# Antibody Fv design against a Bacillota Zn-dependent hydrolase

The target is a Zn-dependent hydrolase from Bacillota, possibly just one domain of it. The binding site is mostly helical, with many charged side chains and some hydrophobic ones.

Target sequence: MIVVVSINMKEFKIAAGPDIISRGFVYMRESGDLISEAQVLISKHLEKVLERKTNQWSEIKNEITETLAPFLYERTKRRPMILPIIMEI

Starting Fv: VH: EVQLQQSGGELAKPGASVKMSCKSSGYTFTSNQMHWAKQAAGAGLEWIGYIDPKKGFTAYNAAFKGKATLAADKSSSTAYMAAAALTSEDSAVYYCARDERWYIQYWGQGTTLTVSS VL: DVLMTQAPLTLPVSLGDQASISCRSSQALSRSLGSDFLEWYLQKPGQSPALLIYKASNRLSGVPDRFSGSGSGTDFTLKISRVEAEDLGVYYCFQDYLVHETFGGGTKLEIK

A model of the two together, with the target as the first chain:
Amino acid sequence: MIVVVSINMKEFKIAAGPDIISRGFVYMRESGDLISEAQVLISKHLEKVLERKTNQWSEIKNEITETLAPFLYERTKRRPMILPIIMEI
Amino acid sequence: EVQLQQSGGELAKPGASVKMSCKSSGYTFTSNQMHWAKQAAGAGLEWIGYIDPKKGFTAYNAAFKGKATLAADKSSSTAYMAAAALTSEDSAVYYCARDERWYIQYWGQGTTLTVSS
Amino acid sequence: DVLMTQAPLTLPVSLGDQASISCRSSQALSRSLGSDFLEWYLQKPGQSPALLIYKASNRLSGVPDRFSGSGSGTDFTLKISRVEAEDLGVYYCFQDYLVHETFGGGTKLEIK
Repeated sequence: MIVVVSINMKEFKIAAGPDIISRGFVYMRESGDLISEAQVLISKHLEKVLERKTNQWSEIKNEITETLAPFLYERTKRRPMILPIIMEI
Repeated sequence: EVQLQQSGGELAKPGASVKMSCKSSGYTFTSNQMHWAKQAAGAGLEWIGYIDPKKGFTAYNAAFKGKATLAADKSSSTAYMAAAALTSEDSAVYYCARDERWYIQYWGQGTTLTVSS
Repeated sequence: DVLMTQAPLTLPVSLGDQASISCRSSQALSRSLGSDFLEWYLQKPGQSPALLIYKASNRLSGVPDRFSGSGSGTDFTLKISRVEAEDLGVYYCFQDYLVHETFGGGTKLEIK
């Protein structure tokens, strides 16, 4: 599962995304609610990390993984590999 | 001076639908997500769902999936909650509340919905 | 879903007493950042809820220091060191850890 997010490092805000790309784990049509809920959850927790005005991409990537993994386990009882991709703008 | 002004009380019959509004002022509407909550008379608070007005992302309490629909209109800085197939159990005060990332500080005044036969 | 259980459901007190309200979650409310995603709200009669405590122990600016929050993981406590008349109402804990945020069932603080 790939999570792509664009961050404005001047303002420390989410500029675009999170966009979630999943193949074979979650079908987009049948899982629209799951994807939308994951996007909400990642957004709200990532905004908390960005309030600290961090320049450490590892901290941002870890927050995405640590947010999404327990949510996916609670909903699907599975632990897919999560690949966060951060784009600076 | 953040303010959330909710629409006026509603009286509805069973089986009808309702759409209530939450108009924001004093901030950039798309900068914050919005919670919705229900409180029936004499009962506790029940979380309905969450909307990101910038992206349209939503999340719902499972108990309200199929009952409630959240929407946002950027041009009017207004969040909406619609409820369908009303029963007397939907009679409650409904709140909108602005997410402050770590907490909720700004609440609407509540919209009272009464469903009676 | 994260179940939030408050105790007691009703807490009768005399003015000036200490009050203690418990909130228990069905799973831990913390992440690697070390913060617990647990909040306390007071709803006075006829009013919208008002925030008191966030991150389990942080008072919102303007909240009197007689309110204190403690606990971590699954067990959380709100204490009022000296109850005043303005403290009466219903207290709710709230988890913001996972989507499907949940309120506790409420604790009504009232005069004996």

Every structure and outcome here is computed, not measured. Binder residues carry H: (heavy chain) or L: (light chain), and unprefixed residues are the target's. Numbering is sequential along each chain and follows no antibody scheme. Each variant is built on and compared with the baseline, the best design so far.

## 1. H:Tyr50 and H:Arg101

This variant has histidine in place of H:Tyr50 (CDR-H2) and glutamate in place of H:Arg101 (CDR-H3). The short version: likely much worse binding.

In the baseline, the tyrosine rests against Val40 and Lys44, while the arginine lies along Glu47 and makes a backbone hydrogen bond with Lys48. The variant cannot be placed reliably, so its contacts are unknown. A smaller ring and a negative charge near Glu47 are both plausible liabilities.

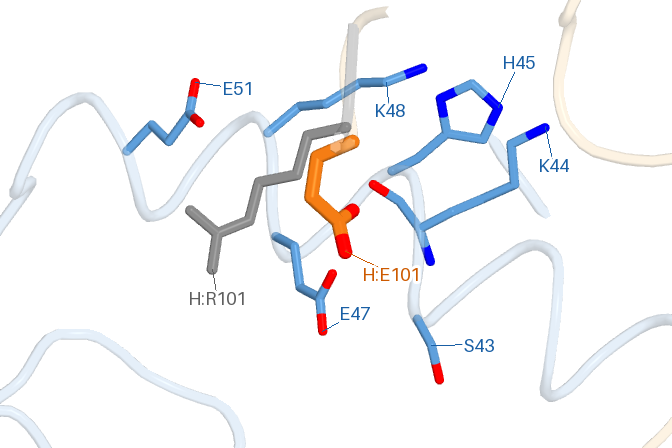
Glutamate in place of H:Arg101, overlaid on the baseline pose near Glu47, Lys48 and Glu51, with the old side chain gray, the new one orange and target residues blue. Only one of the repeated predictions is pictured each time, with dashes for its possible hydrogen bonds; some don't hold up in repeat predictions, and the text doesn't count them.

## 2. L:Ser32 and L:Asp96

The edits are glycine in place of L:Ser32 (CDR-L1) and proline in place of L:Asp96 (CDR-L3). In summary, the prediction is a large setback.

The serine hydrogen-bonds to Glu66, and the aspartate forms salt bridges with Lys44 and Lys48. Again, no trustworthy pose emerges. Glycine removes a hydroxyl, proline removes a charge, and either could reshape its loop.

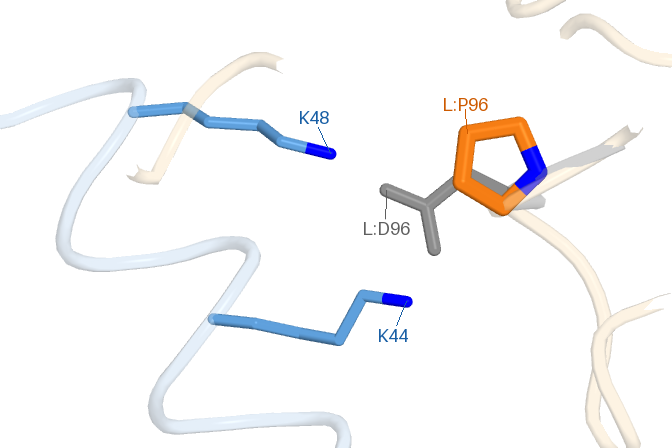
Proline in place of L:Asp96, overlaid on the baseline pose beside Lys44 and Lys48.

## 3. H:Gln33 and H:Phe57

Here tyrosine is in place of H:Gln33 (CDR-H1) and leucine in place of H:Phe57 (CDR-H2). Of the two designs, the variant is the better predicted binder.

The glutamine has no lasting contact, whereas tyrosine reaches Val40 and Lys44, plausibly because a ring suits valine and lysine's hydrocarbon stem. Leucine trades the phenylalanine's contact with Gln39 for one with Val40. This comparison cannot divide the credit, and both edits carry forward.

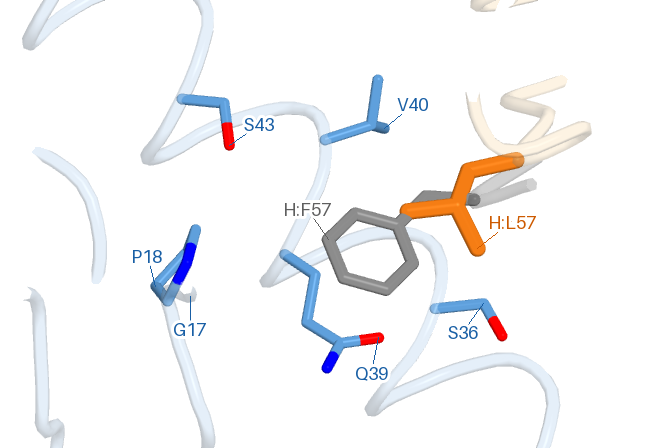
Leucine in place of H:Phe57, with Ser36, Gln39, Val40 and Ser43.

## 4. H:Ala59

The edit is isoleucine in place of H:Ala59 (CDR-H2). As far as predicted binding goes, it is neutral.

Alanine only grazes Glu37 and Val40, while isoleucine packs against both and against Leu41. However, H:Tyr50 loses Val40, and L:Arg31 loses contacts with His45 and Thr67, so gains and losses may cancel. Alanine stays.

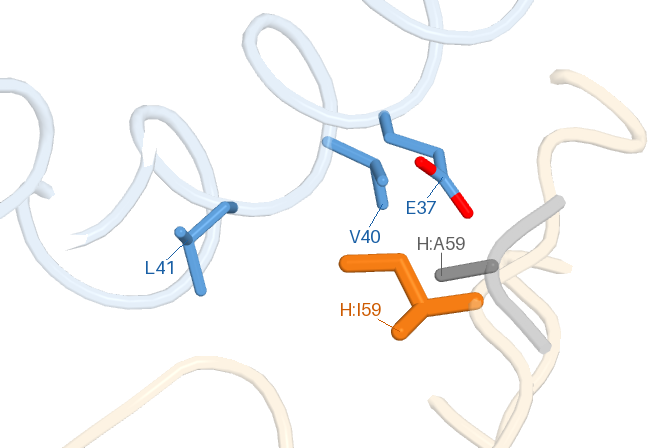
Isoleucine in place of H:Ala59, with Glu37, Val40 and Leu41.

## 5. H:Tyr50 and L:Leu33

This variant has phenylalanine in place of H:Tyr50 and tryptophan in place of L:Leu33 (CDR-L1). The short version: likely better binding.

Without the hydroxyl, the ring at H:50 keeps Val40 and Lys44 and adds hydrophobic Leu41. The leucine at L:33 touches Val49, Arg52 and Glu59. Tryptophan spreads across Lys48, Val49, Arg52 and Glu63, with a hydrogen bond to Glu63 and a backbone one with Arg52. Its broad ring and NH group seem suited to this mixed surface, though either edit could supply the gain. Both join the baseline.

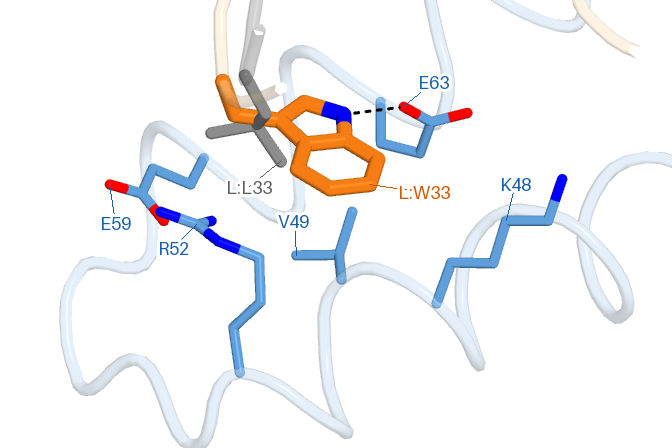
Tryptophan in place of L:Leu33, with Lys48, Val49, Arg52, Glu59 and Glu63.

## 6. H:Tyr33

The edit is histidine in place of H:Tyr33. In summary, it is a predicted setback.

In this baseline, tyrosine lies against Lys44 and Glu47 and hydrogen-bonds to the latter. Histidine merely brushes Val40 and Lys44, probably because it is too short to span the same gap. H:Phe50 and H:Ala59 also lose Leu41. Tyrosine stays.

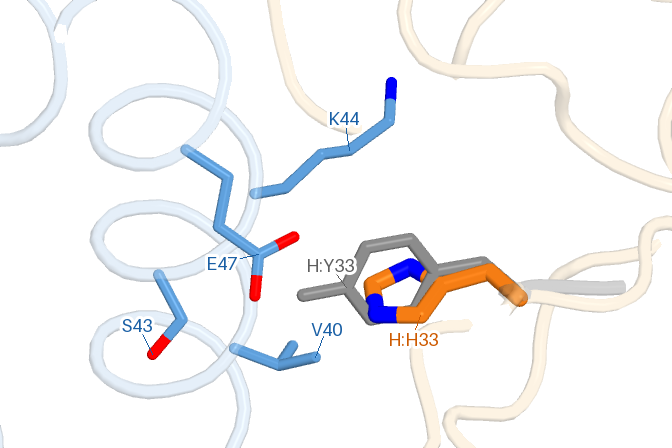
Histidine in place of H:Tyr33, with Val40, Ser43, Lys44 and Glu47.

## 7. H:Tyr33 and L:Arg31

The edits are tryptophan in place of H:Tyr33 and glutamate in place of L:Arg31 (CDR-L1). Of the two designs, the baseline is by far the better predicted binder.

Tryptophan covers Val40, Ser43 and Lys44 but gives up the tyrosine's bond to Glu47. The arginine has a salt bridge to Glu63 and hydrogen bonds to His45 and the Glu66 backbone. Glutamate loses these and puts a like charge near Glu63. Repulsion is a plausible cause, but the tryptophan may contribute. Neither edit is kept.

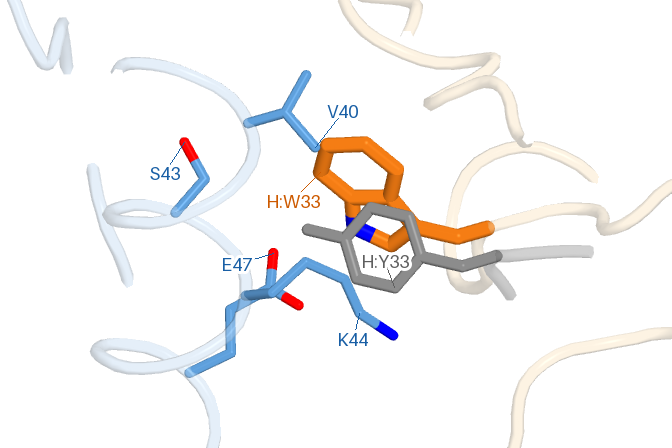
Tryptophan in place of H:Tyr33, with Val40, Ser43, Lys44 and Glu47.

## 8. L:Tyr97

Here isoleucine is in place of L:Tyr97 (CDR-L3). As far as predicted binding goes, the edit is beneficial.

Tyrosine hardly meets His45, while isoleucine makes a backbone hydrogen bond with it. L:Arg31 gains a salt bridge to Glu66 and a hydrogen bond to Thr67, and L:Val99 reaches Pro70. Bonds from L:Arg31 to His45 and from L:Asp96 to Lys44 disappear. The benefit may be indirect, with the smaller side chain letting the light-chain loops settle differently. Isoleucine carries forward.

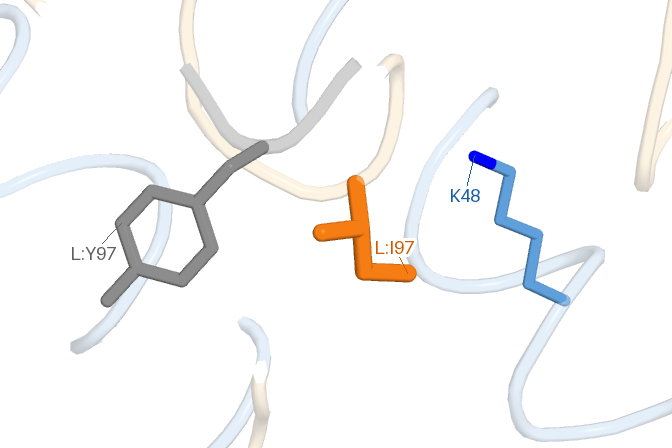
Isoleucine in place of L:Tyr97, with Lys48.

## 9. H:Asp52

The edit is histidine in place of H:Asp52 (CDR-H2). The short version: likely much worse binding.

Aspartate just skims Val40, and histidine has no consistent contact, so direct contacts explain little. H:Tyr33 loses Glu47 and H:Phe50 loses Leu41, suggesting that the aspartate helps position its neighbours. It stays.

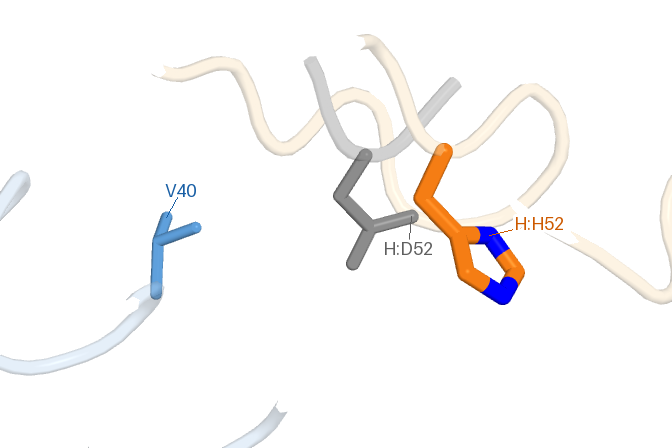
Histidine in place of H:Asp52, with Val40.

## 10. H:Arg101 and L:Arg31

This variant has asparagine in place of H:Arg101 and phenylalanine in place of L:Arg31. In summary, the prediction is a large setback.

In the baseline, H:Arg101 forms salt bridges with Glu47 and Glu51, and L:Arg31 with Glu63 and Glu66. The variant has no dependable pose. Removing positive charge opposite both acidic patches is a likely reason, although the edits cannot be separated. Both arginines stay.

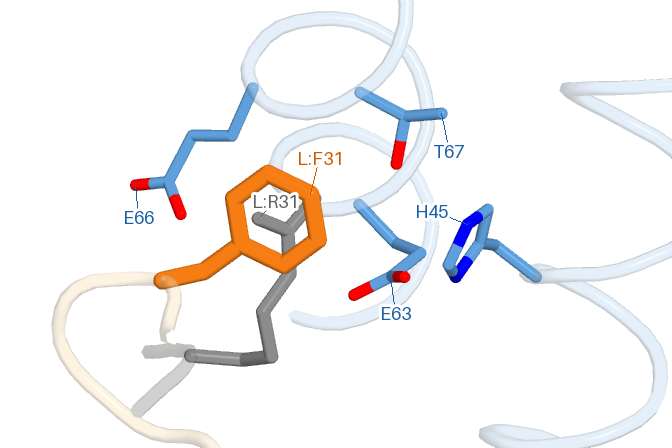
Phenylalanine in place of L:Arg31, with His45, Glu63, Glu66 and Thr67.

## 11. L:Arg31

The edit is histidine in place of L:Arg31. Of the two designs, the baseline is expected to bind far better.

Histidine hydrogen-bonds to Glu63 and Glu66 but lacks the arginine's salt bridges and its bond to Thr67. Neighbouring L:Ser32 and L:Trp33 also lose backbone hydrogen bonds. This single edit suggests that a short, mostly uncharged donor cannot replace arginine's reach and charge, and it is dropped.

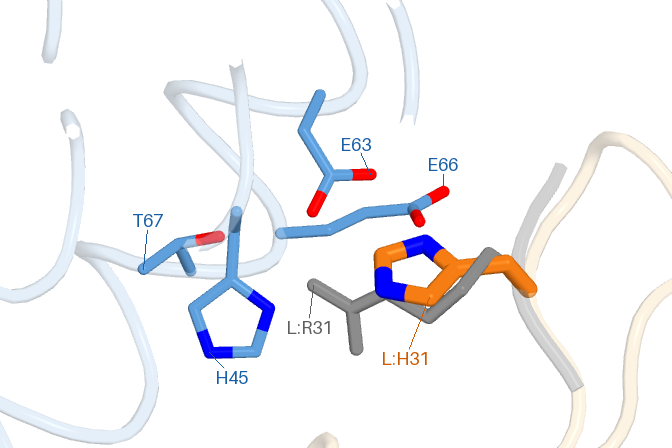
Histidine in place of L:Arg31, with His45, Glu63, Glu66 and Thr67.

## 12. H:Leu57

Here phenylalanine is back in place of H:Leu57. As far as predicted binding goes, the edit is neutral.

The ring adds Ser36 and Gln39 to the leucine's contact with Val40, while L:Ser32 loses its backbone bond with Glu66. Either hydrophobic residue appears adequate, which hints that H:Tyr33 supplied the gain in variant 3. Leucine stays.

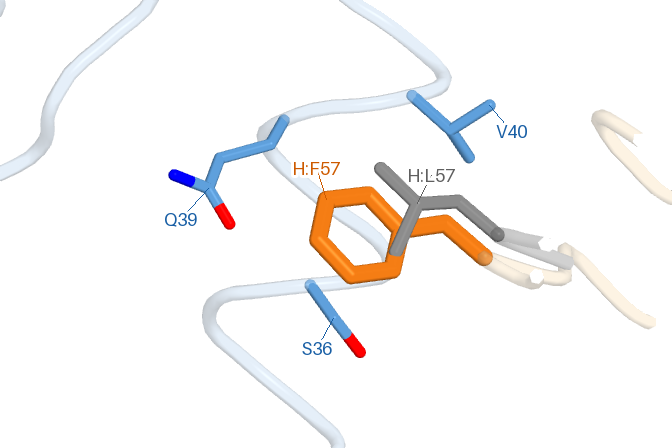
Phenylalanine in place of H:Leu57, with Ser36, Gln39 and Val40.

## 13. H:Phe50 and L:Trp33

The edits are tyrosine in place of H:Phe50 and asparagine in place of L:Trp33. The short version: likely much worse binding.

Tyrosine keeps Val40 and Lys44 but loses Leu41. Asparagine only grazes Arg52 and Glu59, giving up the tryptophan's broad packing and hydrogen bonds. That is the larger loss of contact, but both positions again change together, so the cause is uncertain. The baseline stands.

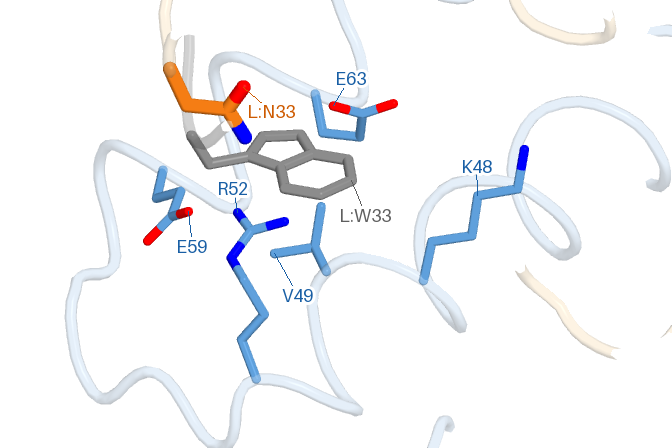
Asparagine in place of L:Trp33, with Lys48, Val49, Arg52, Glu59 and Glu63.

## 14. H:Lys55 and L:Asp96

This variant has arginine in place of H:Lys55 (CDR-H2) and glutamate in place of L:Asp96. In summary, the predicted change is neutral.

The lysine makes only faint contact with Gly17, whereas arginine hydrogen-bonds to Ser43. The aspartate pairs with Lys48, and the longer glutamate reaches Lys44 too. Both edits preserve charge, which may explain why they are tolerated, but the added bonds bring no evident gain. Neither is kept.

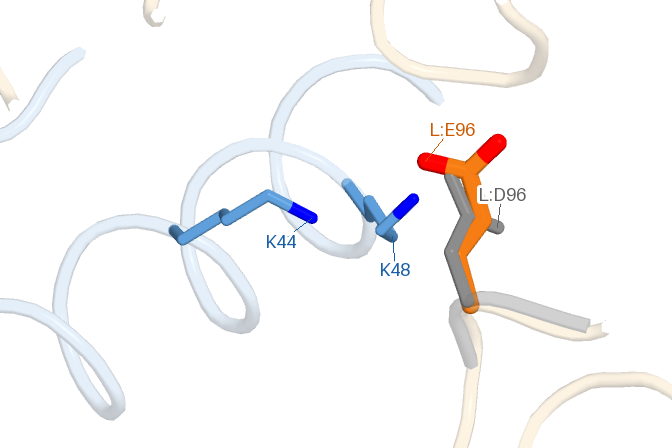
Glutamate in place of L:Asp96, with Lys44 and Lys48.

## 15. H:Asp52 and L:Asp96

The edits are threonine in place of H:Asp52 and leucine in place of L:Asp96. Of the two designs, the baseline is predicted to bind much better.

Threonine sits more closely against Val40 than aspartate does. Leucine makes a backbone hydrogen bond with Lys44 but forfeits the salt bridge to Lys48. As in variant 9, H:Tyr33 loses packing with Glu47 and H:Phe50 with Leu41. Lost charge pairing, a disturbed CDR-H2 or both could be responsible. Both aspartates stay.

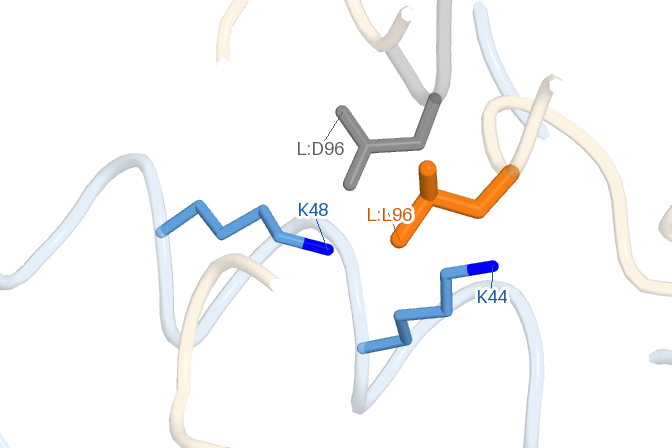
Leucine in place of L:Asp96, with Lys44 and Lys48.

## The resulting design

The best design is variant 8, which carries H:Tyr33, H:Phe50, H:Leu57, L:Trp33 and L:Ile97. It is predicted to bind far better than the start, with a confidently modelled interface.

Final Fv: VH: EVQLQQSGGELAKPGASVKMSCKSSGYTFTSNYMHWAKQAAGAGLEWIGFIDPKKGLTAYNAAFKGKATLAADKSSSTAYMAAAALTSEDSAVYYCARDERWYIQYWGQGTTLTVSS VL: DVLMTQAPLTLPVSLGDQASISCRSSQALSRSWGSDFLEWYLQKPGQSPALLIYKASNRLSGVPDRFSGSGSGTDFTLKISRVEAEDLGVYYCFQDILVHETFGGGTKLEIK

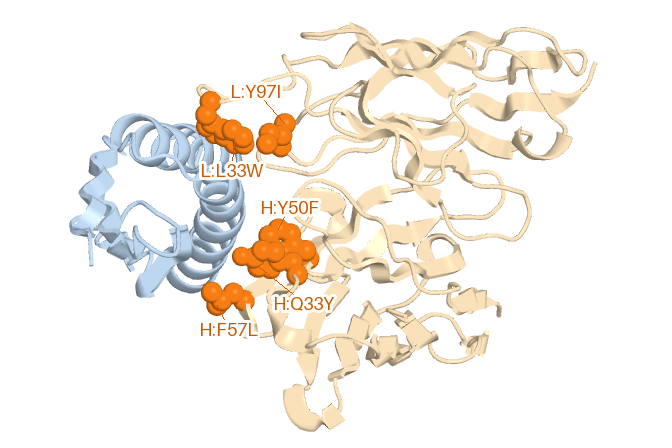
The whole final complex, with the target pale blue, the binder pale orange and the side chains that differ from the start as orange spheres.

## What this target wants from a binder

The predictions favor complementary charges. The clearest case is arginine at L:31, facing Glu63 and Glu66. Paired edits also support, less directly, arginine at H:101 for Glu47 and Glu51, and an acidic residue at L:96 for Lys48.

They also favor well-fitted rings: tyrosine at H:33 against Lys44 and Glu47, and the combination of phenylalanine at H:50 over Val40, Leu41 and Lys44 with tryptophan at L:33 across Val49, Arg52 and Glu63. Isoleucine is preferred to tyrosine at L:97, and aspartate is worth keeping at H:52 despite its minimal contact.

The predictions argue against neutralizing or reversing those paired charges, and against small polar replacements for the rings. Extra bulk at H:57 or H:59 is tolerated but brings no predicted benefit.